# Fitting a nanobody to the helices of SigS

How can a binder cover greasy helix surfaces while satisfying the charged and polar groups beside them? That is the problem at this site on SigS, an RNA polymerase sigma factor from Staphylococcus aureus.

Target sequence: MKFNDVYNKHHKIIHHLLKKYNISYNYDEYYQLLLIKMWQLSQIYKPSSNQSLSSFLFMRLNFYLIDLFRQQKRLNDIILCENHSPILTEQPTYFNEYDLRLQDVCALLNHRERQWLMLYLEGYKQYEIADIMSLSTSTIKLIKASVKRKCQRFFK

Starting nanobody: QWQLVESGGGLVQAGGSLRLSCTASGFTLSTYQIGWYRQTAGNEREWVAAIFNNGDTGYADSVKGRFTISRDNAKNTVYLQMNSLKPEDTAVYYCAAIRLLGRRPYLGSLYWGQGTPVTVSS

Here is the predicted structure of the unmutated complex.
Amino acid sequence: MKFNDVYNKHHKIIHHLLKKYNISYNYDEYYQLLLIKMWQLSQIYKPSSNQSLSSFLFMRLNFYLIDLFRQQKRLNDIILCENHSPILTEQPTYFNEYDLRLQDVCALLNHRERQWLMLYLEGYKQYEIADIMSLSTSTIKLIKASVKRKCQRFFK
Amino acid sequence: QWQLVESGGGLVQAGGSLRLSCTASGFTLSTYQIGWYRQTAGNEREWVAAIFNNGDTGYADSVKGRFTISRDNAKNTVYLQMNSLKPEDTAVYYCAAIRLLGRRPYLGSLYWGQGTPVTVSS
């Protein structure tokens, strides 16, 4: 299936999801990310499934967008001090203008630190990251501390 | 210093052609997913074309058959060849690059160029 046909038929899903989650700040970046994800999903869709392409795209793009919010929270958490209380609010707060940008963070980091960061953003636990990178848990702790120090010094 | 610089815009008569260039400095475009966008005054940027890291391409219906996206890795440049231009193609054209870190794209990994204006006169 050519991506042009997928996009032209299903691109309204992207607009719908961005409206559903009230995304007005950084709209163009979210649009581009959902576009690329739609392309990736079109590569793996199996027409023999009981699920329509429209349903498959909607479900997977929706999950991906929620996961982007979780990853952004994990990225922002790198600069937080451990003595802060958890956020206990009646409603979620949307902080797009204060979000760290992944490319700005990566620019501070060496290769091992970037590898660690990507696994951390995926939600892997420290011992899982150590296993994946073939490093000791002590080494992973040092890498995490270095990333945290660099980000806190540069972004405050 | 990471930069994307668009060039090749200008004034052209309807039916004419332009070739836009998007050149990267400070990083290698061959590992990136590249898109072209355009924006008219008072409107959102609209997607025009993309080239993916496996060589797949995609085009918006409004430009399909008229525009061609291509990549020259030796020059670290992506091109948008625009043929059969219409007055409605008048816009500021932007390139955007995103590196896939891991299995999926992430927020904050998108680079935008500064834009290059294109005017198509009737």

All structures and outcomes here are computed rather than measured, so real binding may differ. Numbering runs sequentially along each chain, following no antibody scheme.

At the start, the binder's CDR2 loop lies against target Phe3, Ile36 and Trp39, while its framework meets target Tyr7, Tyr31 and Leu35. Its CDR3 loop stretches from target Glu29 and Leu33 to Met118 and Glu122. Each design is compared with the parent sequence, the best so far.

## I98L+G108Y

What happens when CDR3 takes leucine at 98 and tyrosine at 108? The modelled interface deteriorates. In the parent sequence, binder Ile98 rests on target Leu33 and Ile36, and the Gly108 backbone hydrogen-bonds to target Glu29, Leu102 and Gln103. The new design cannot be placed reliably, so its contacts offer no explanation.

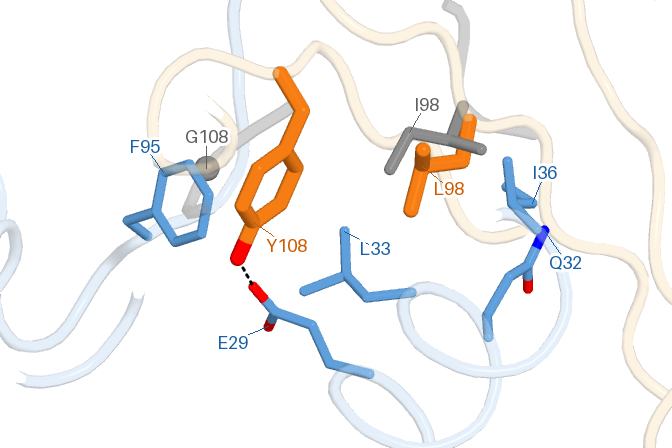
I98L+G108Y near target Glu29, Leu33 and Ile36, with the old binder overlaid on the new pose, old side chains gray, new ones orange and target residues blue. Throughout, dashed lines are the polar contacts of just the one model drawn; the text counts only contacts that most of the models share.

## G108Y in the starting sequence

How does the tyrosine fare alone? It gives a poorer predicted binder, again without a trustworthy pose. Replacing binder Gly108 is therefore enough to do harm, perhaps because glycine lets the backbone approach the target closely. The effect of I98L remains unknown.

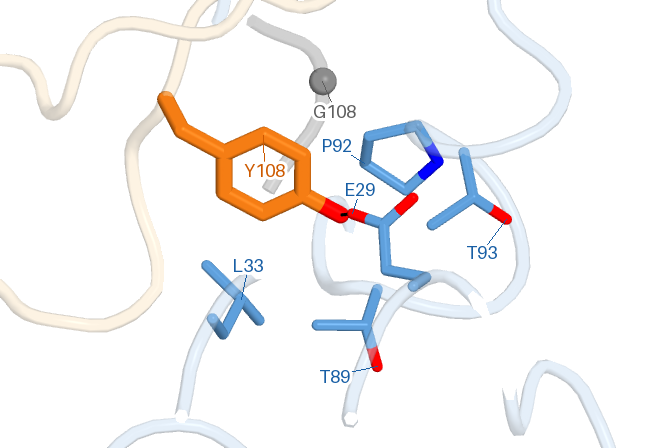
G108Y with target Glu29, Leu33 and Pro92, the old binder overlaid on the new pose.

## Y59T+L107R

What about threonine at 59 with arginine at 107? The pair is expected to reduce affinity. Binder position 59 keeps its backbone hydrogen bond to target Asn4. Like leucine, Arg107 lies against target Glu29, Tyr30 and Leu33. It adds salt bridges to target Glu29 and Asp99, but approaches the positive target Arg101. Repulsion or the cost of burying charge may outweigh the bridges, though neither change is isolated.

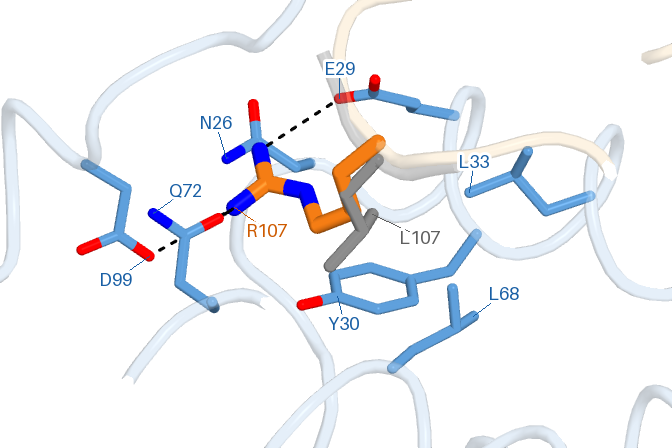
L107R among target Glu29, Tyr30, Leu33, Gln72 and Asp99.

## G58A+R103G

Suppose position 58 gains a methyl group and 103 loses its side chain: what follows? The modelled interface improves. Binder Gly58 only grazes target Phe3, whereas Ala58 settles against it. Binder Arg103 has little contact with target Gln40 and Tyr124, while Gly103 hydrogen-bonds to that glutamine through its backbone. Nonpolar packing, a more adaptable loop or both may be responsible. Both changes enter the parent sequence.

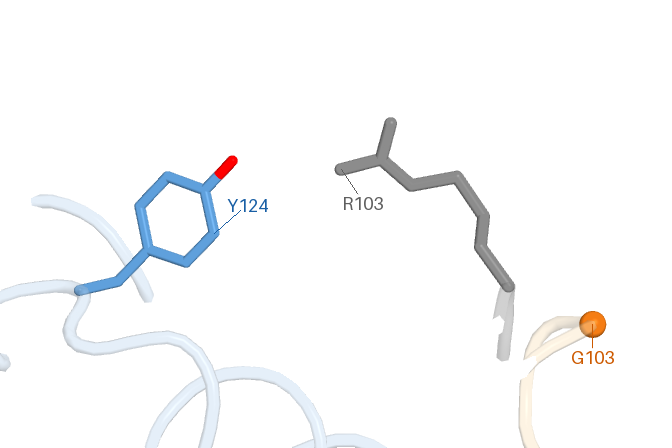
R103G beside target Tyr124.

## Y106L

Does exchanging tyrosine for leucine at 106 matter? Predicted binding stays about the same. Binder Leu106 gives up the hydrogen bond to target Glu122, but still meets target Gln71, Leu102 and Met118 and adds Leu121. Nonpolar contact may compensate for the missing hydroxyl. The parent sequence keeps tyrosine.

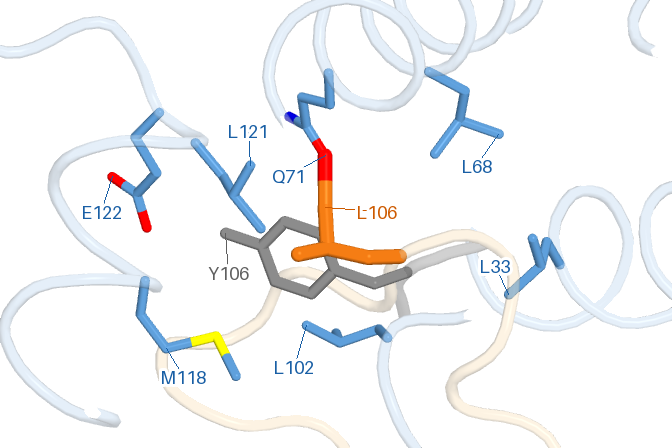
Y106L among target Gln71, Leu102, Met118, Leu121 and Glu122.

## Y106F+G108L

How do phenylalanine at 106 and leucine at 108 fare together? This design is predicted to bind more weakly. Binder Phe106 loses contact with target Met118 and the hydrogen bond to Glu122. Binder Leu108 finds new packing around target Leu75 and Leu100, but drops the backbone bond to target Glu29. Since position 106 can do without its hydroxyl, losing glycine is the likelier cause.

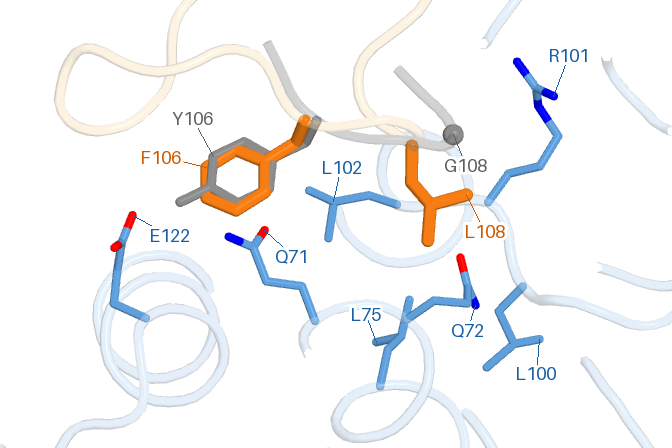
Y106F+G108L near target Gln71, Leu75, Leu102 and Glu122.

## G108Y alongside Ala58 and Gly103

What does tyrosine at 108 do in the current parent sequence? The result is inferior by the score. Binder Tyr108 reaches target Met118, Leu121 and Glu122, but forfeits glycine's backbone bonds to target Glu29, Leu102 and Gln103. Its neighbours Tyr106 and Leu107 also lose some packing, suggesting that the ring disturbs how the loop sits.

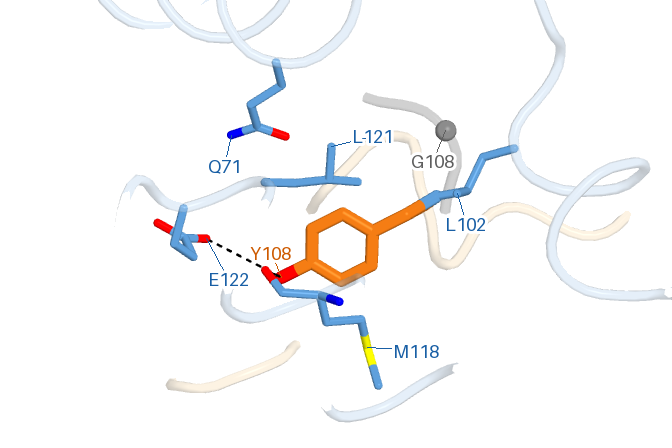
G108Y by target Leu102, Met118 and Glu122, the old binder overlaid on the new pose.

## L29D+L101A+P105L

What comes of combining aspartate at 29, alanine at 101 and leucine at 105? Expected affinity is essentially unchanged. Binder Asp29 gains a hydrogen bond to target His111, and Leu105 adds target Lys37 to proline's contacts. Meanwhile binder Ala101 lets go of target Leu102 and Met118. Gains and losses may cancel, and the parent sequence stands.

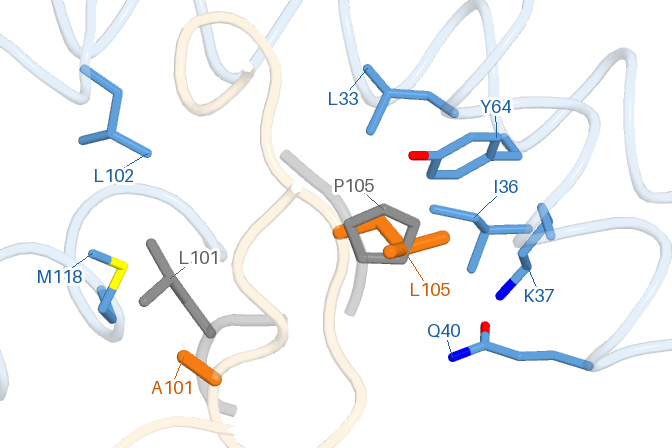
L101A+P105L with target Ile36, Lys37, Tyr64, Leu102 and Met118.

## P105I+Y106F+G108Q

How does CDR3 respond to isoleucine, phenylalanine and glutamine at these positions? This is probably a poorer predicted binder. Each change removes hydrogen bonding: binder position 105 to target Tyr64, 106 to target Glu122, and 108 to target Glu29, Leu102 and Gln103. A new bond from binder Gln108 to target Gln72 may be too little compensation, but no single change can be blamed.

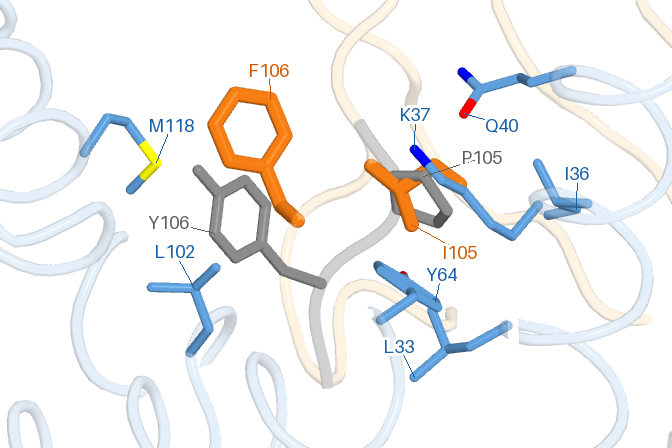
P105I+Y106F near target Ile36, Tyr64, Leu102 and Met118.

## A58N

What if position 58 carries an amide? The modelled interface deteriorates. Binder Asn58 extends alanine's contact with target Phe3 to Asn4 and Tyr7, yet forms no hydrogen bond. Placing an unsatisfied polar group against aromatic rings is a plausible cost. Elsewhere, binder Arg45 loses its salt bridge to target Asp28.

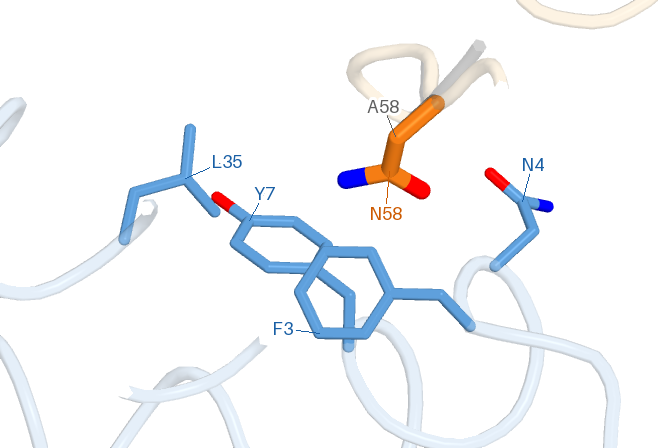
A58N beside target Phe3, Asn4, Tyr7 and Leu35.

## L29D+R99K+L101A

How do aspartate at 29 and alanine at 101 behave with lysine at 99? The design is slightly superior by the score, and all three changes join the parent sequence. Binder positions 29 and 99 have no lasting contact with the target before or after. Binder Ala101 only brushes target Met118, where leucine covers both it and Leu102. The contacts do not explain the gain.

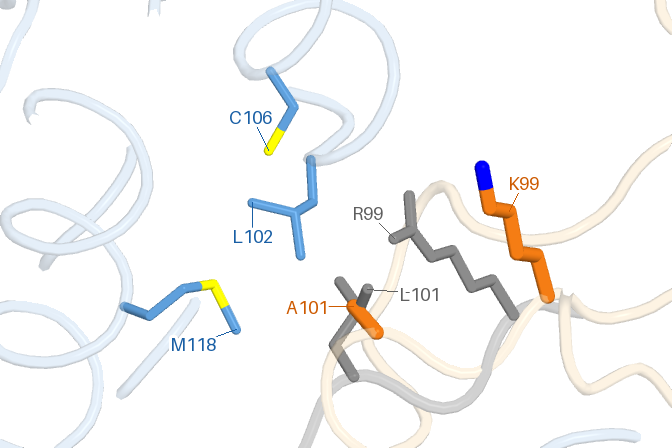
R99K+L101A with target Leu102, Cys106 and Met118.

## P105L

What does leucine at 105 do as a single change? It is expected to enhance affinity slightly, and is carried forward. In this parent sequence, the ring of binder Pro105 rests only on target Leu33. Leucine also reaches target Ile36, Lys37 and Tyr64 while preserving the backbone bond to that tyrosine. The benefit plausibly comes from covering more nonpolar surface.

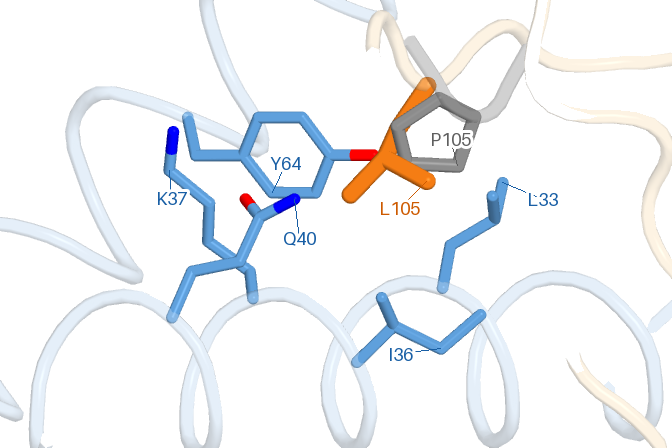
P105L against target Leu33, Ile36, Lys37 and Tyr64.

## A58V

How does valine compare with alanine at 58? The two are about level in predicted binding, so alanine stays. Binder Ala58 now touches target Phe3 and Tyr7, and valine adds Leu35. This spot seems to accept a somewhat larger nonpolar group without rewarding it.

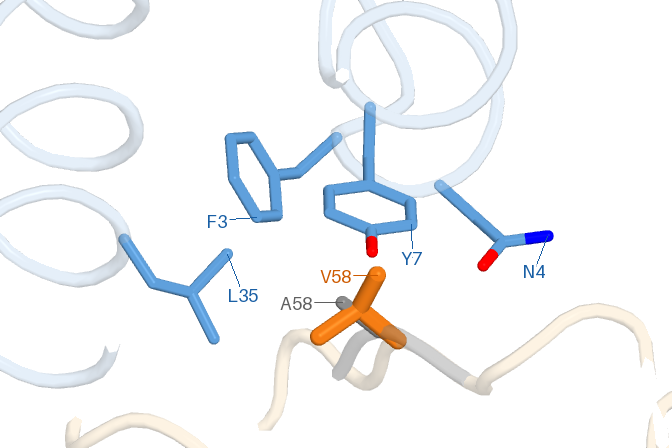
A58V beside target Phe3, Tyr7 and Leu35.

## L105P+Y106L

What happens when proline returns to 105 alongside leucine at 106? Predicted affinity hardly moves, and the parent sequence is retained. Binder Pro105 loses target Lys37 and Tyr64, while Leu106 leaves tyrosine's partners and merely skims target Glu29 and Leu33. Binder Leu107 loses packing too. New hydrogen bonds, including binder Gly103 to target Gln40, may compensate, but the contacts do not readily explain the tie.

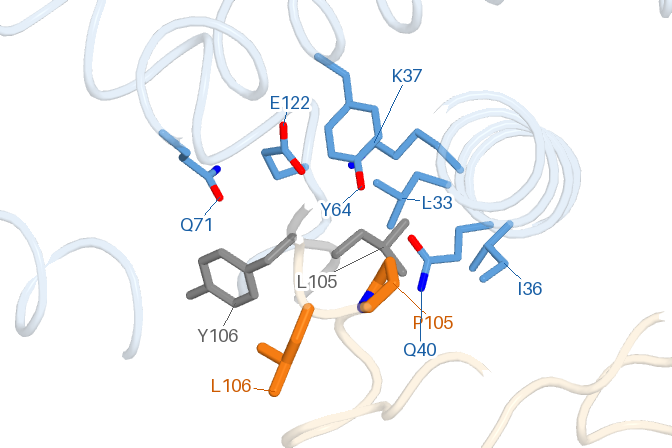
L105P+Y106L near target Leu33, Ile36, Tyr64 and Glu122.

## S109L

What is the effect of leucine in place of serine at 109? The design is predicted to bind more weakly. Binder Leu109 keeps the backbone bond to target Glu29 and gains packing against target Leu102 and Gln103. However, binder Tyr37 parts from target Asp28, and binder Leu105 from target Lys37. The added bulk may shift the nanobody enough to cost contacts elsewhere.

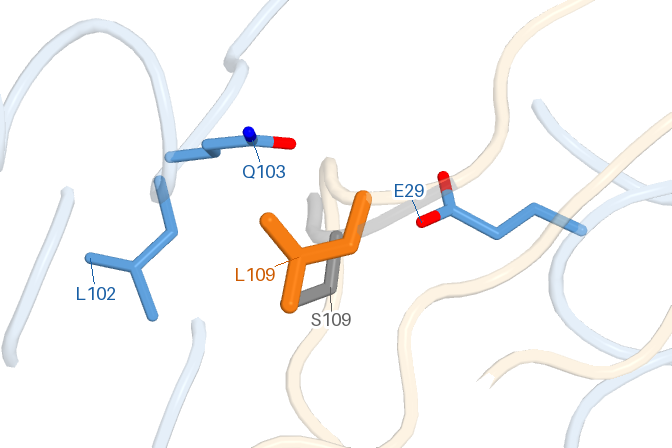
S109L with target Glu29, Leu102 and Gln103.

## What SigS asks of a binder

The best design overall carries L29D+G58A+R99K+L101A+R103G+P105L. It is a far better predicted binder than the start, and its interface is modelled with moderate confidence.

Final sequence: QWQLVESGGGLVQAGGSLRLSCTASGFTDSTYQIGWYRQTAGNEREWVAAIFNNGDTAYADSVKGRFTISRDNAKNTVYLQMNSLKPEDTAVYYCAAIKLAGGRLYLGSLYWGQGTPVTVSS

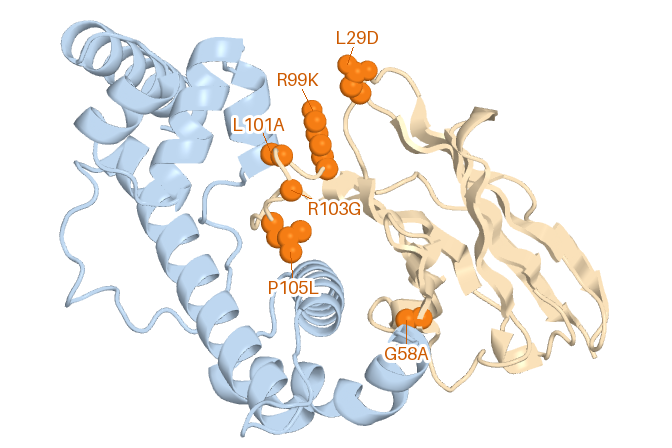
The whole final complex, with the target pale blue, the binder pale orange and side chains that differ from the start as orange spheres.

In the modelled complex, binder Trp47 and Phe52 cover the target's nonpolar patch around Phe3, Tyr7, Leu35 and Trp39, while binder Tyr37 and Asp56 supply hydrogen bonds and Arg104 pairs with target Glu122. None of these binder positions is varied here. Beside that patch, the predictions favor a small nonpolar side chain at binder position 58, alanine or valine, over asparagine.

In CDR3, they slightly favor leucine at 105, against target Leu33, Ile36 and Tyr64, and accept tyrosine or leucine at 106. Binder Ile98 and Leu107 provide nonpolar packing, but support for them, as for Asp29, Lys99, Ala101 and Gly103, comes only from combined changes.

Above all, the predictions favor keeping binder Gly108 and Ser109 small where their backbone hydrogen-bonds to target Glu29. Bulky side chains there are best avoided, even when they make new contacts.